Biochemist: The target is a HEPN domain-containing protein from Rhodobacterales: MCSTIPRSLVELQEYARFHYEGLQNAALLLAGPFALKRVQSLLDDILSSRTITRRLQVGIVDIHKLLSLYHAHDPDRIEAAYFAEIDFCDPFIEDICLLTEALTDILYRLELDPGQPLADYLMVA

The starting minibinder is: MTAEENERARREALRILEEELPKATETTLPDASTPEGREELRRQIESAEEVRVFIYRRVDGETYYRIFIRLANGKQFVFIIVVP

The predicted pose of the binder on its target:
Amino acid sequence: MCSTIPRSLVELQEYARFHYEGLQNAALLLAGPFALKRVQSLLDDILSSRTITRRLQVGIVDIHKLLSLYHAHDPDRIEAAYFAEIDFCDPFIEDICLLTEALTDILYRLELDPGQPLADYLMVA
Amino acid sequence: MTAEENERARREALRILEEELPKATETTLPDASTPEGREELRRQIESAEEVRVFIYRRVDGETYYRIFIRLANGKQFVFIIVVP
Repeated sequence: MCSTIPRSLVELQEYARFHYEGLQNAALLLAGPFALKRVQSLLDDILSSRTITRRLQVGIVDIHKLLSLYHAHDPDRIEAAYFAEIDFCDPFIEDICLLTEALTDILYRLELDPGQPLADYLMVA
Repeated sequence: MTAEENERARREALRILEEELPKATETTLPDASTPEGREELRRQIESAEEVRVFIYRRVDGETYYRIFIRLANGKQFVFIIVVP
């Protein structure tokens, strides 16, 4: 309840800071320049936040879905077109997998289910 | 990727399909829960020109398998399998 930043948010901020450029490069490769802009904006918001807001939760799950190639086979999403052209033997793909793995552990500690569809975080029974 | 590395990855992907997929609680494969879907995936992995496998074991026990394949017609797929 005090003004201290929760440990899990600090971990997310350290992740965002250390991987700031790498996450943007991944977004550009996986979904193009609009995704890069969205990821950059979200990373900036993470780094300046003192709490995990609903908007940050949604954005973090969206970054995880992007990195994990969740929509790579959805023909209605731009990710499918980008995935079709990816050289998955490029060493950068291994880097993206490592980024995803680290974020998965952070989502678990934030009690956000990695891989859960965005609608599940927004659904009210 | 060398041909040897590619064949090693293919064998690992097929092992994961046979030994780990039945234990999975979550997959990105539409019909992987059915015998027909598993057989189709096996055929795809066996015929794939390139295969890559990434394995991540979470500290609390779940294992994430990521399998990338590229088919002769140029189509590419990624499959994620989560095993407790």

Structural biologist: Every structure and effect on binding here is computed, not measured.

Biochemist: The binder's Tyr64 grazes the target's Thr104 and Pro114, and its Ile69 grazes target Phe88. Would Tyr64Val/Ile69Phe outcompete the starting design?

Structural biologist: Yes, it is predicted to, and becomes the running best. The pose shifts, and Val64 meets target Glu101, which also gains a salt bridge from binder Arg58. Phe69 stays peripheral. The smaller valine may let the binder settle closer, though neither edit is isolated.

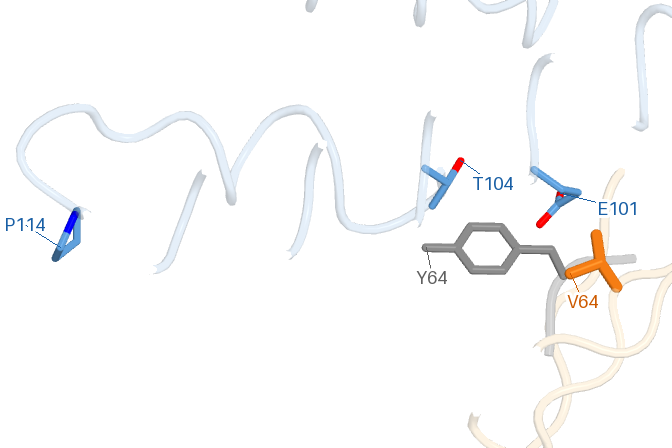
Tyr64Val, with the old side chain gray, the new orange, and target Glu101, Thr104 and Pro114 blue. Only one of the repeated predictions is pictured each time, with dashes for its possible hydrogen bonds; the text counts only contacts that most of the models share.

Biochemist: Binder Glu50 touches target Phe88 near the like-charged Asp87, while Arg66 lies against target Cys97 and salt-bridges Glu101. Does Glu50Asp/Arg66Asn favour binding or disfavour it?

Structural biologist: Disfavours it, by prediction. Asp50 keeps Phe88, but Asn66 loses Glu101 and scarcely reaches Cys97. Asparagine is probably too short to cover that target helix.

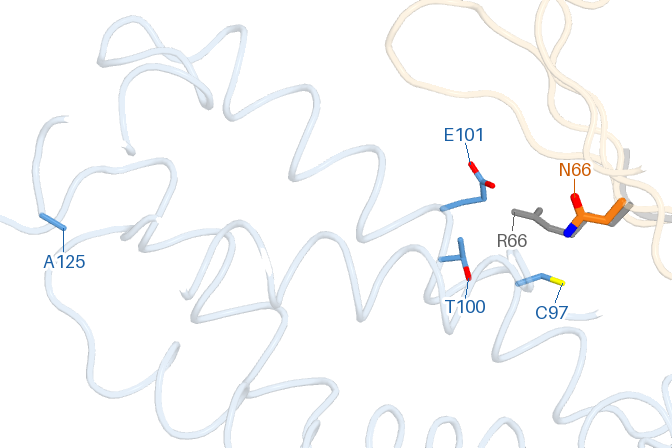
Arg66Asn beside target Cys97, Thr100 and Glu101.

Biochemist: Binder Phe68 nestles among the target's Leu69, Phe83, Phe88 and Ile93. Verdict on changing it along with that same arginine, in Arg66Phe/Phe68Tyr?

Structural biologist: Predicted to be severely detrimental. No reliable pose emerges, so I can only infer that burying a hydroxyl in a greasy pocket, losing the arginine, or both are costly.

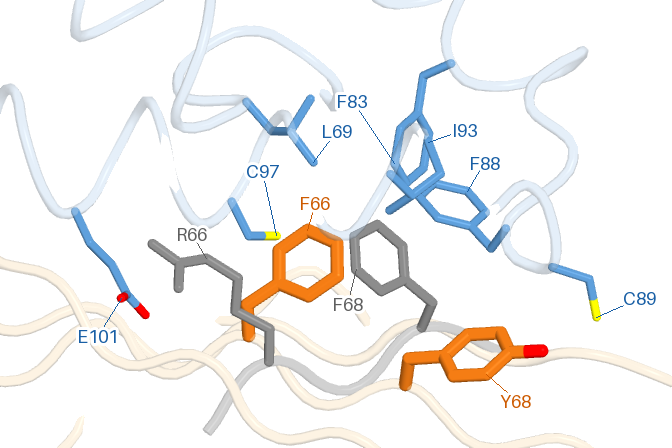
Arg66Phe/Phe68Tyr with target Leu69, Phe83, Phe88, Ile93, Cys97 and Glu101.

Biochemist: Binder Gln76 hydrogen-bonds to the target backbone at Phe83, Ala84 and Ile86. Val78 touches target Leu69 and Phe83, and its backbone bonds to His73. How does Gln76Leu/Val78Met alter recognition?

Structural biologist: Predicted recognition worsens greatly. Both new residues keep hydrophobic contacts, but the pose shifts and those hydrogen bonds vanish. Leucine's side chain cannot replace the amide's bonds, and methionine may be too long.

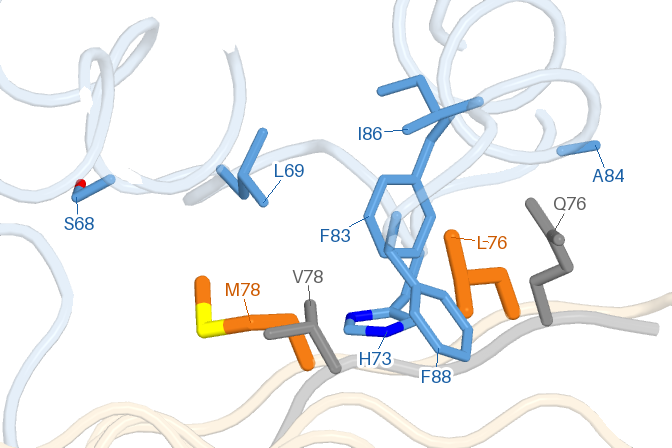
Gln76Leu/Val78Met with target Leu69, His73, Phe83, Ala84 and Ile86.

Biochemist: Binder Arg58 pairs with target Glu101, and Phe68 fills the hydrophobic pocket. Verdict on Arg58Met/Phe68Asn?

Structural biologist: Strongly detrimental in the prediction, with no trustworthy placement of the binder. A small polar residue probably suits that pocket poorly, although the lost charge could also matter.

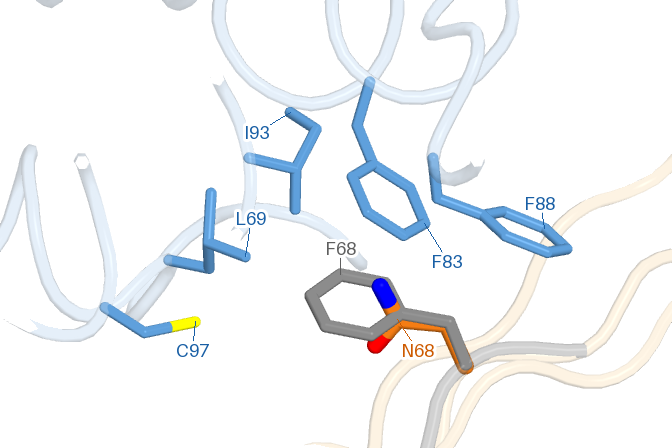
Phe68Asn, laid onto the earlier pose, among target Leu69, Phe83, Phe88 and Ile93.

Biochemist: Binder Glu26 touches target Met123 and Val124, Gln76 holds the target backbone, and Phe77 brushes target His73 and Phe83. Would Glu26Ser/Gln76Asn/Phe77Tyr outcompete the running best?

Structural biologist: Plausibly not; they are modelled as evenly matched. In a shifted pose, Ser26 loses steady contact and Tyr77 rests on His73. Asn76 preserves the backbone hydrogen bonds, suggesting a shorter amide suffices.

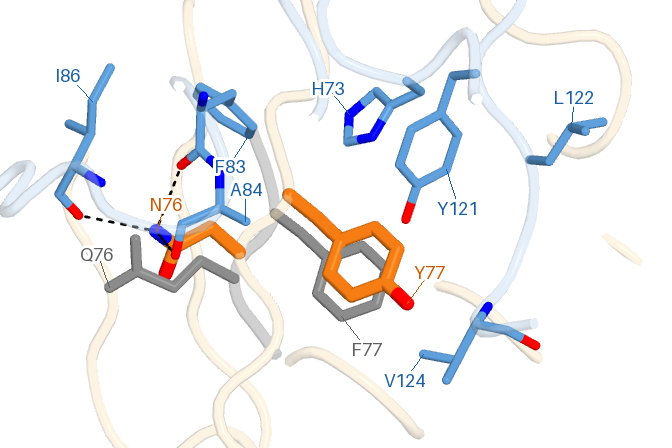
Gln76Asn/Phe77Tyr near target His73, Phe83, Ala84 and Ile86.

Biochemist: Binder Tyr56 leans on target Leu98 and Glu101, while Phe68 occupies the pocket. Does Tyr56Asn/Phe68Ser favour binding?

Structural biologist: It heavily disfavours predicted binding. The binder sits differently, with Asn56 against target Thr100 and Thr104, and Ser68 hydrogen-bonded to target Glu94. Losing both rings probably removes the original pose's hydrophobic anchoring.

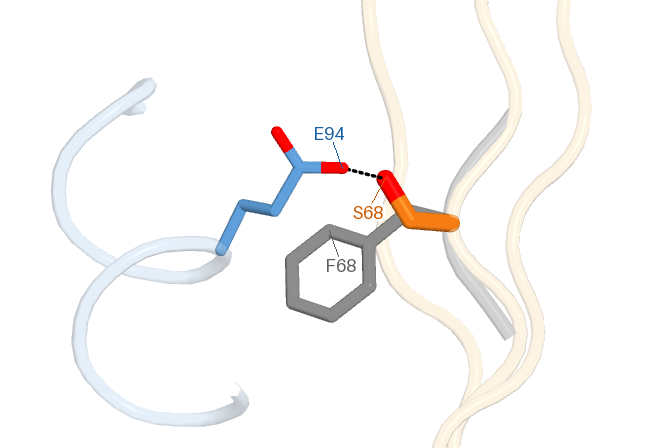
Phe68Ser beside target Glu94, with the old binder laid onto the new pose.

Biochemist: Binder Arg70 touches target Phe88, and Val78 touches target Leu69 and Phe83. Verdict on Arg70Lys/Val78Leu?

Structural biologist: Neutral, as computed. Those contacts persist, as does the backbone bond to target His73, presumably because both edits conserve the side chain's character.

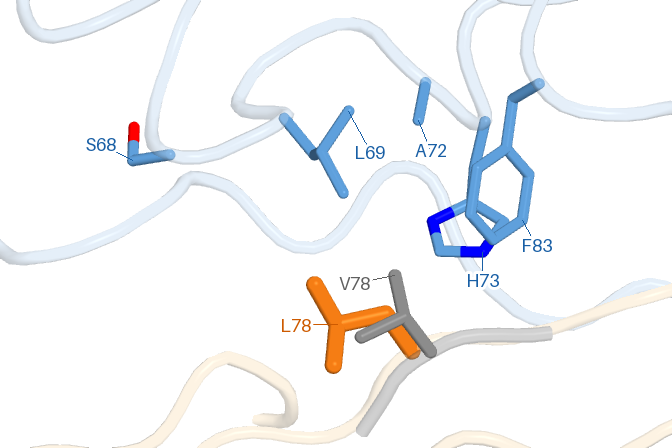
Val78Leu near target Leu69, His73 and Phe83.

Biochemist: Binder Gly37, in a helix, has no steady contact; Glu50 meets target Phe88, and Phe77 skims target His73 and Phe83. How does Gly37Glu/Glu50Pro/Phe77Arg alter recognition?

Structural biologist: Modelled recognition is essentially unchanged. Glu37 stays clear, Pro50 touches target Phe88 and Cys89, and Arg77 remains marginal. These positions seem to ask little of their side chains.

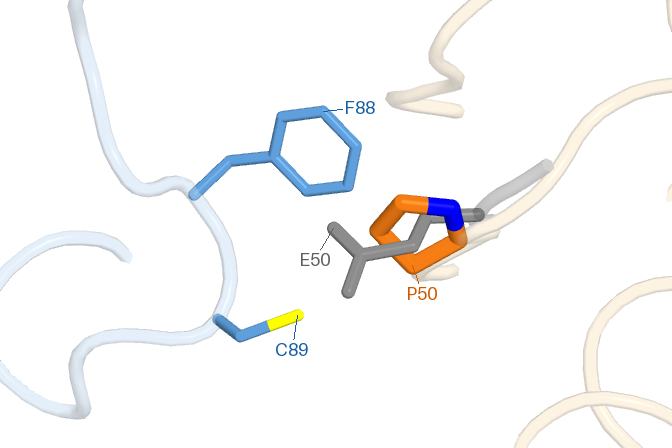
Glu50Pro beside target Phe88 and Cys89.

Biochemist: Binder Glu50 still sits near target Asp87, and Val78 against target Leu69 and Phe83. Would Glu50Arg/Val78Asn outcompete the running best?

Structural biologist: Probably not; the prediction is about even. Arg50 touches target Phe88 and Cys89, and Asn78 keeps valine's contacts while adding a hydrogen bond to target His73. Binder Arg66 loses its salt bridge, perhaps offsetting those gains.

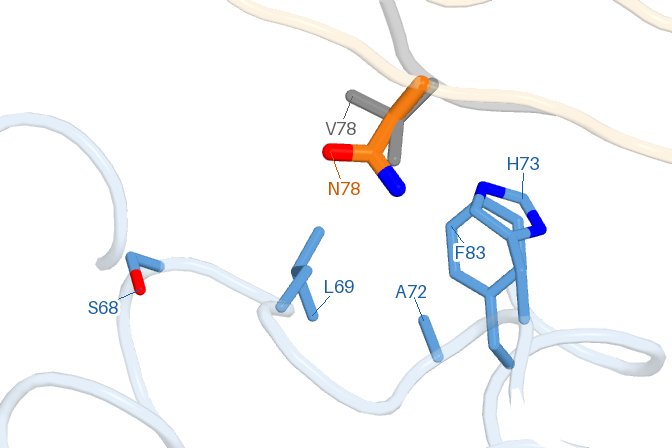
Val78Asn near target Leu69, His73 and Phe83.

Biochemist: Binder Val51 only brushes target Phe88, as Phe77 does His73 and Phe83, and Ile80 does Ser68. Does Val51Arg/Phe77Asn/Ile80Phe favour binding or disfavour it?

Structural biologist: Neither, the prediction suggests. Arg51 and Asn77 hardly reach the target, and Phe80 has no steady contact, which probably explains the tolerance.

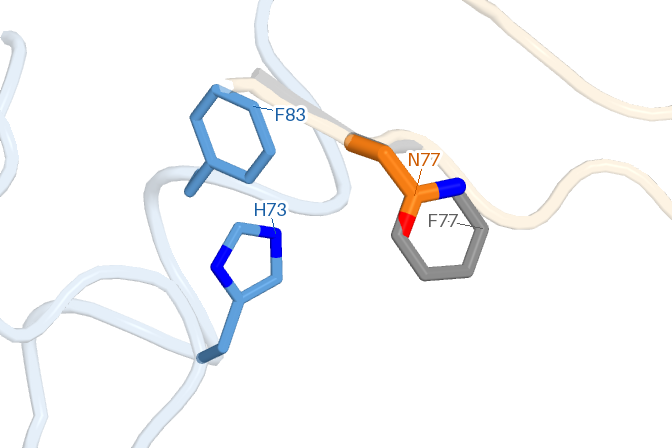
Phe77Asn near target His73 and Phe83.

Biochemist: Binder Tyr56 covers target Leu98 and Glu101, Arg58 pairs with that glutamate, and Gln76 bonds to the target backbone. Verdict on Tyr56His/Arg58Leu/Gln76Ile?

Structural biologist: Predicted to be detrimental. His56 loses Leu98, Leu58 touches target Glu101 and Thr104 without a salt bridge, and Ile76 meets target Phe83 and Phe88 without hydrogen bonds. Any of these losses could contribute.

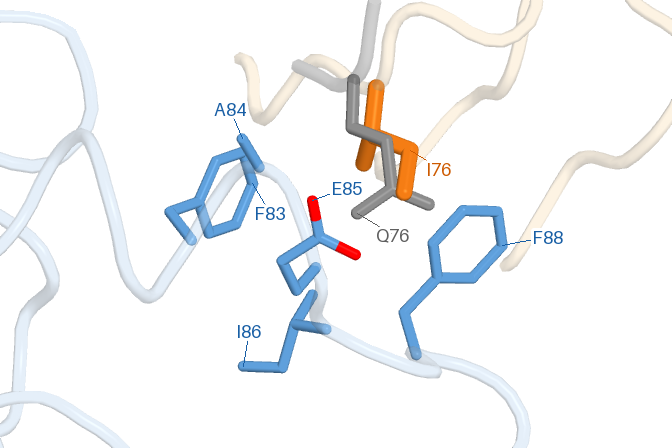
Gln76Ile with target Phe83, Ala84, Ile86 and Phe88.

Biochemist: Binder Met1 touches target Cys89, and Phe54, on the second strand, spans target Ile93, Glu94 and Cys97. How does Met1Gln/Phe54Leu alter recognition?

Structural biologist: Predicted recognition improves, making this the running best. Gln1 keeps Cys89, and Leu54 retains only Glu94. Binder Arg52, however, gains a salt bridge to Glu94 and hydrogen bonds to the target backbone at Phe88 and Asp90. Leucine may give it room, but similar contacts arise in the neutral Val51Arg/Phe77Asn/Ile80Phe variant, so they aren't a full explanation.

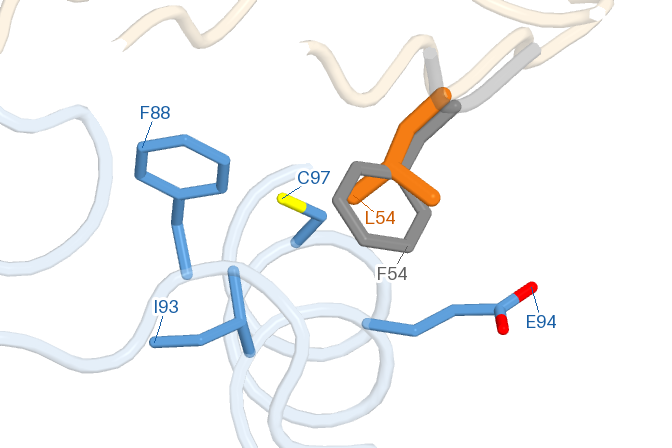
Phe54Leu beside target Phe88, Ile93, Glu94 and Cys97.

Biochemist: The binder's loop residues Leu29 and Asp60 lack steady contacts, while Tyr56 lies against target Leu98 and Glu101. Would Leu29Gly/Tyr56Phe/Asp60Asn outcompete the running best?

Structural biologist: Yes, it is expected to, and these edits carry forward. Phe56 adds target Cys97, Gly29 grazes target His73, and Asn60 stays free. Binder Thr28, Arg58 and Val59 gain contact with target Tyr70, Thr104 and Asp105, respectively. Dropping the hydroxyl may seat the ring better, though the loop edits could matter as much.

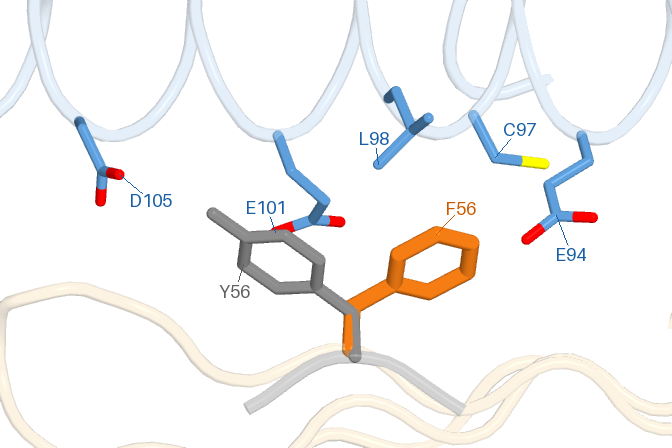
Tyr56Phe with target Cys97, Leu98 and Glu101.

Biochemist: Binder Glu50 now touches target Phe88 and Cys89, Phe77 rests on target His73, and Phe79 has no steady partner. Does Glu50Ala/Phe77Lys/Phe79Leu favour binding or disfavour it?

Structural biologist: Neither, as modelled. Ala50 keeps Phe88, Lys77 keeps His73, and Leu79 stays out of contact. Neither the acid nor the rings appear necessary.

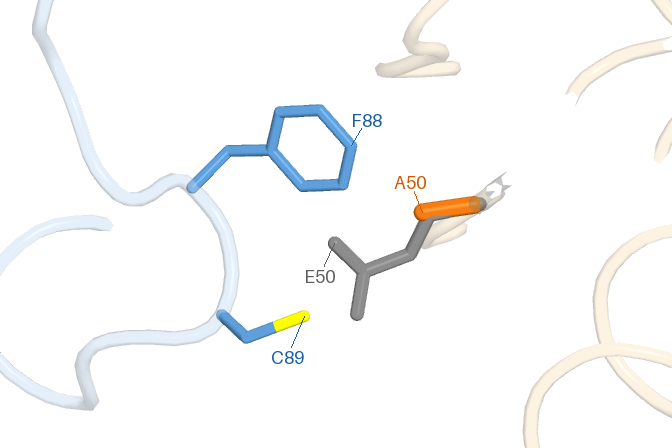
Glu50Ala beside target Phe88 and Cys89.

Biochemist: Binder Glu26 now lacks steady contact, while Val78 retains target Leu69, Phe83 and the bond to His73. Verdict on Glu26Arg/Val78Ile?

Structural biologist: Neutral by prediction. Arg26 hydrogen-bonds to the backbone of target Ala125, and Ile78 keeps valine's contacts while also leaning on His73. A bond to a possibly mobile chain end may be worth little.

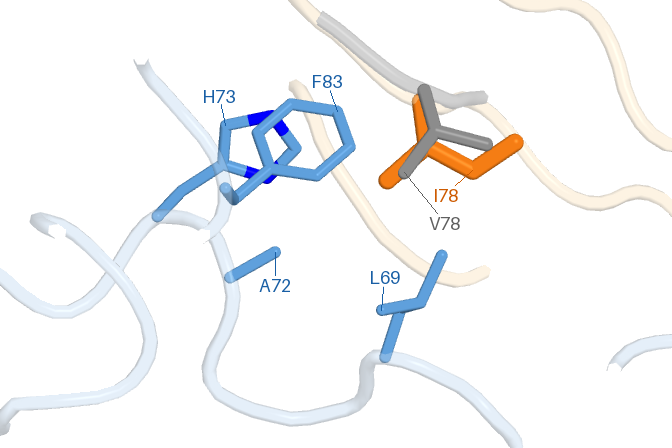
Val78Ile near target Leu69, His73 and Phe83.

Biochemist: Which design is best overall?

Structural biologist: The one combining Tyr64Val/Ile69Phe, Met1Gln/Phe54Leu and Leu29Gly/Tyr56Phe/Asp60Asn. Its interface is confidently modelled, and its predicted binding is far better than the start's. Its sequence is: QTAEENERARREALRILEEELPKATETTGPDASTPEGREELRRQIESAEEVRVLIFRRVNGETVYRIFFRLANGKQFVFIIVVP

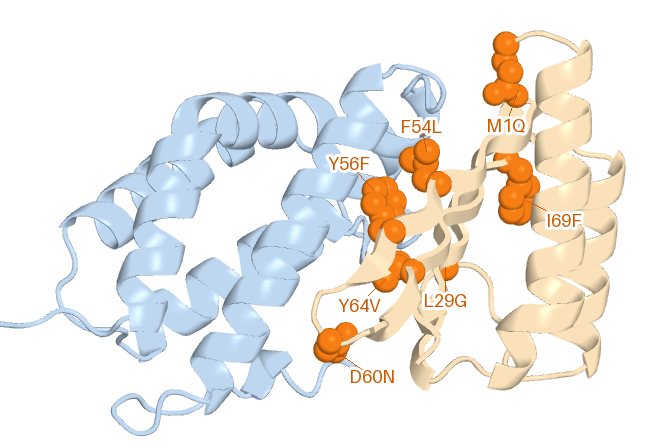
The final complex, with the target pale blue, the binder pale orange, and side chains differing from the start as orange spheres.

Biochemist: So what does this target want from a binder?

Structural biologist: The predictions favour phenylalanine at binder position 68, in the pocket formed by target Leu69, Phe83, Phe88 and Ile93, and an amide at 76 for the neighbouring target backbone. Along the target helix, they favour the binder's hydrophobic Leu54, Phe56 and Val64, with arginines at 52, 58 and 66 answering target Glu94 and Glu101. Binder position 78 accepts valine, leucine, isoleucine or asparagine, all retaining the backbone bond to target His73, while 50 and 77 tolerate varied chemistry.

They argue against polar replacements at 68, aliphatic ones at 76, and giving up Arg66. Because the edits come in groups, each single-position preference remains an inference.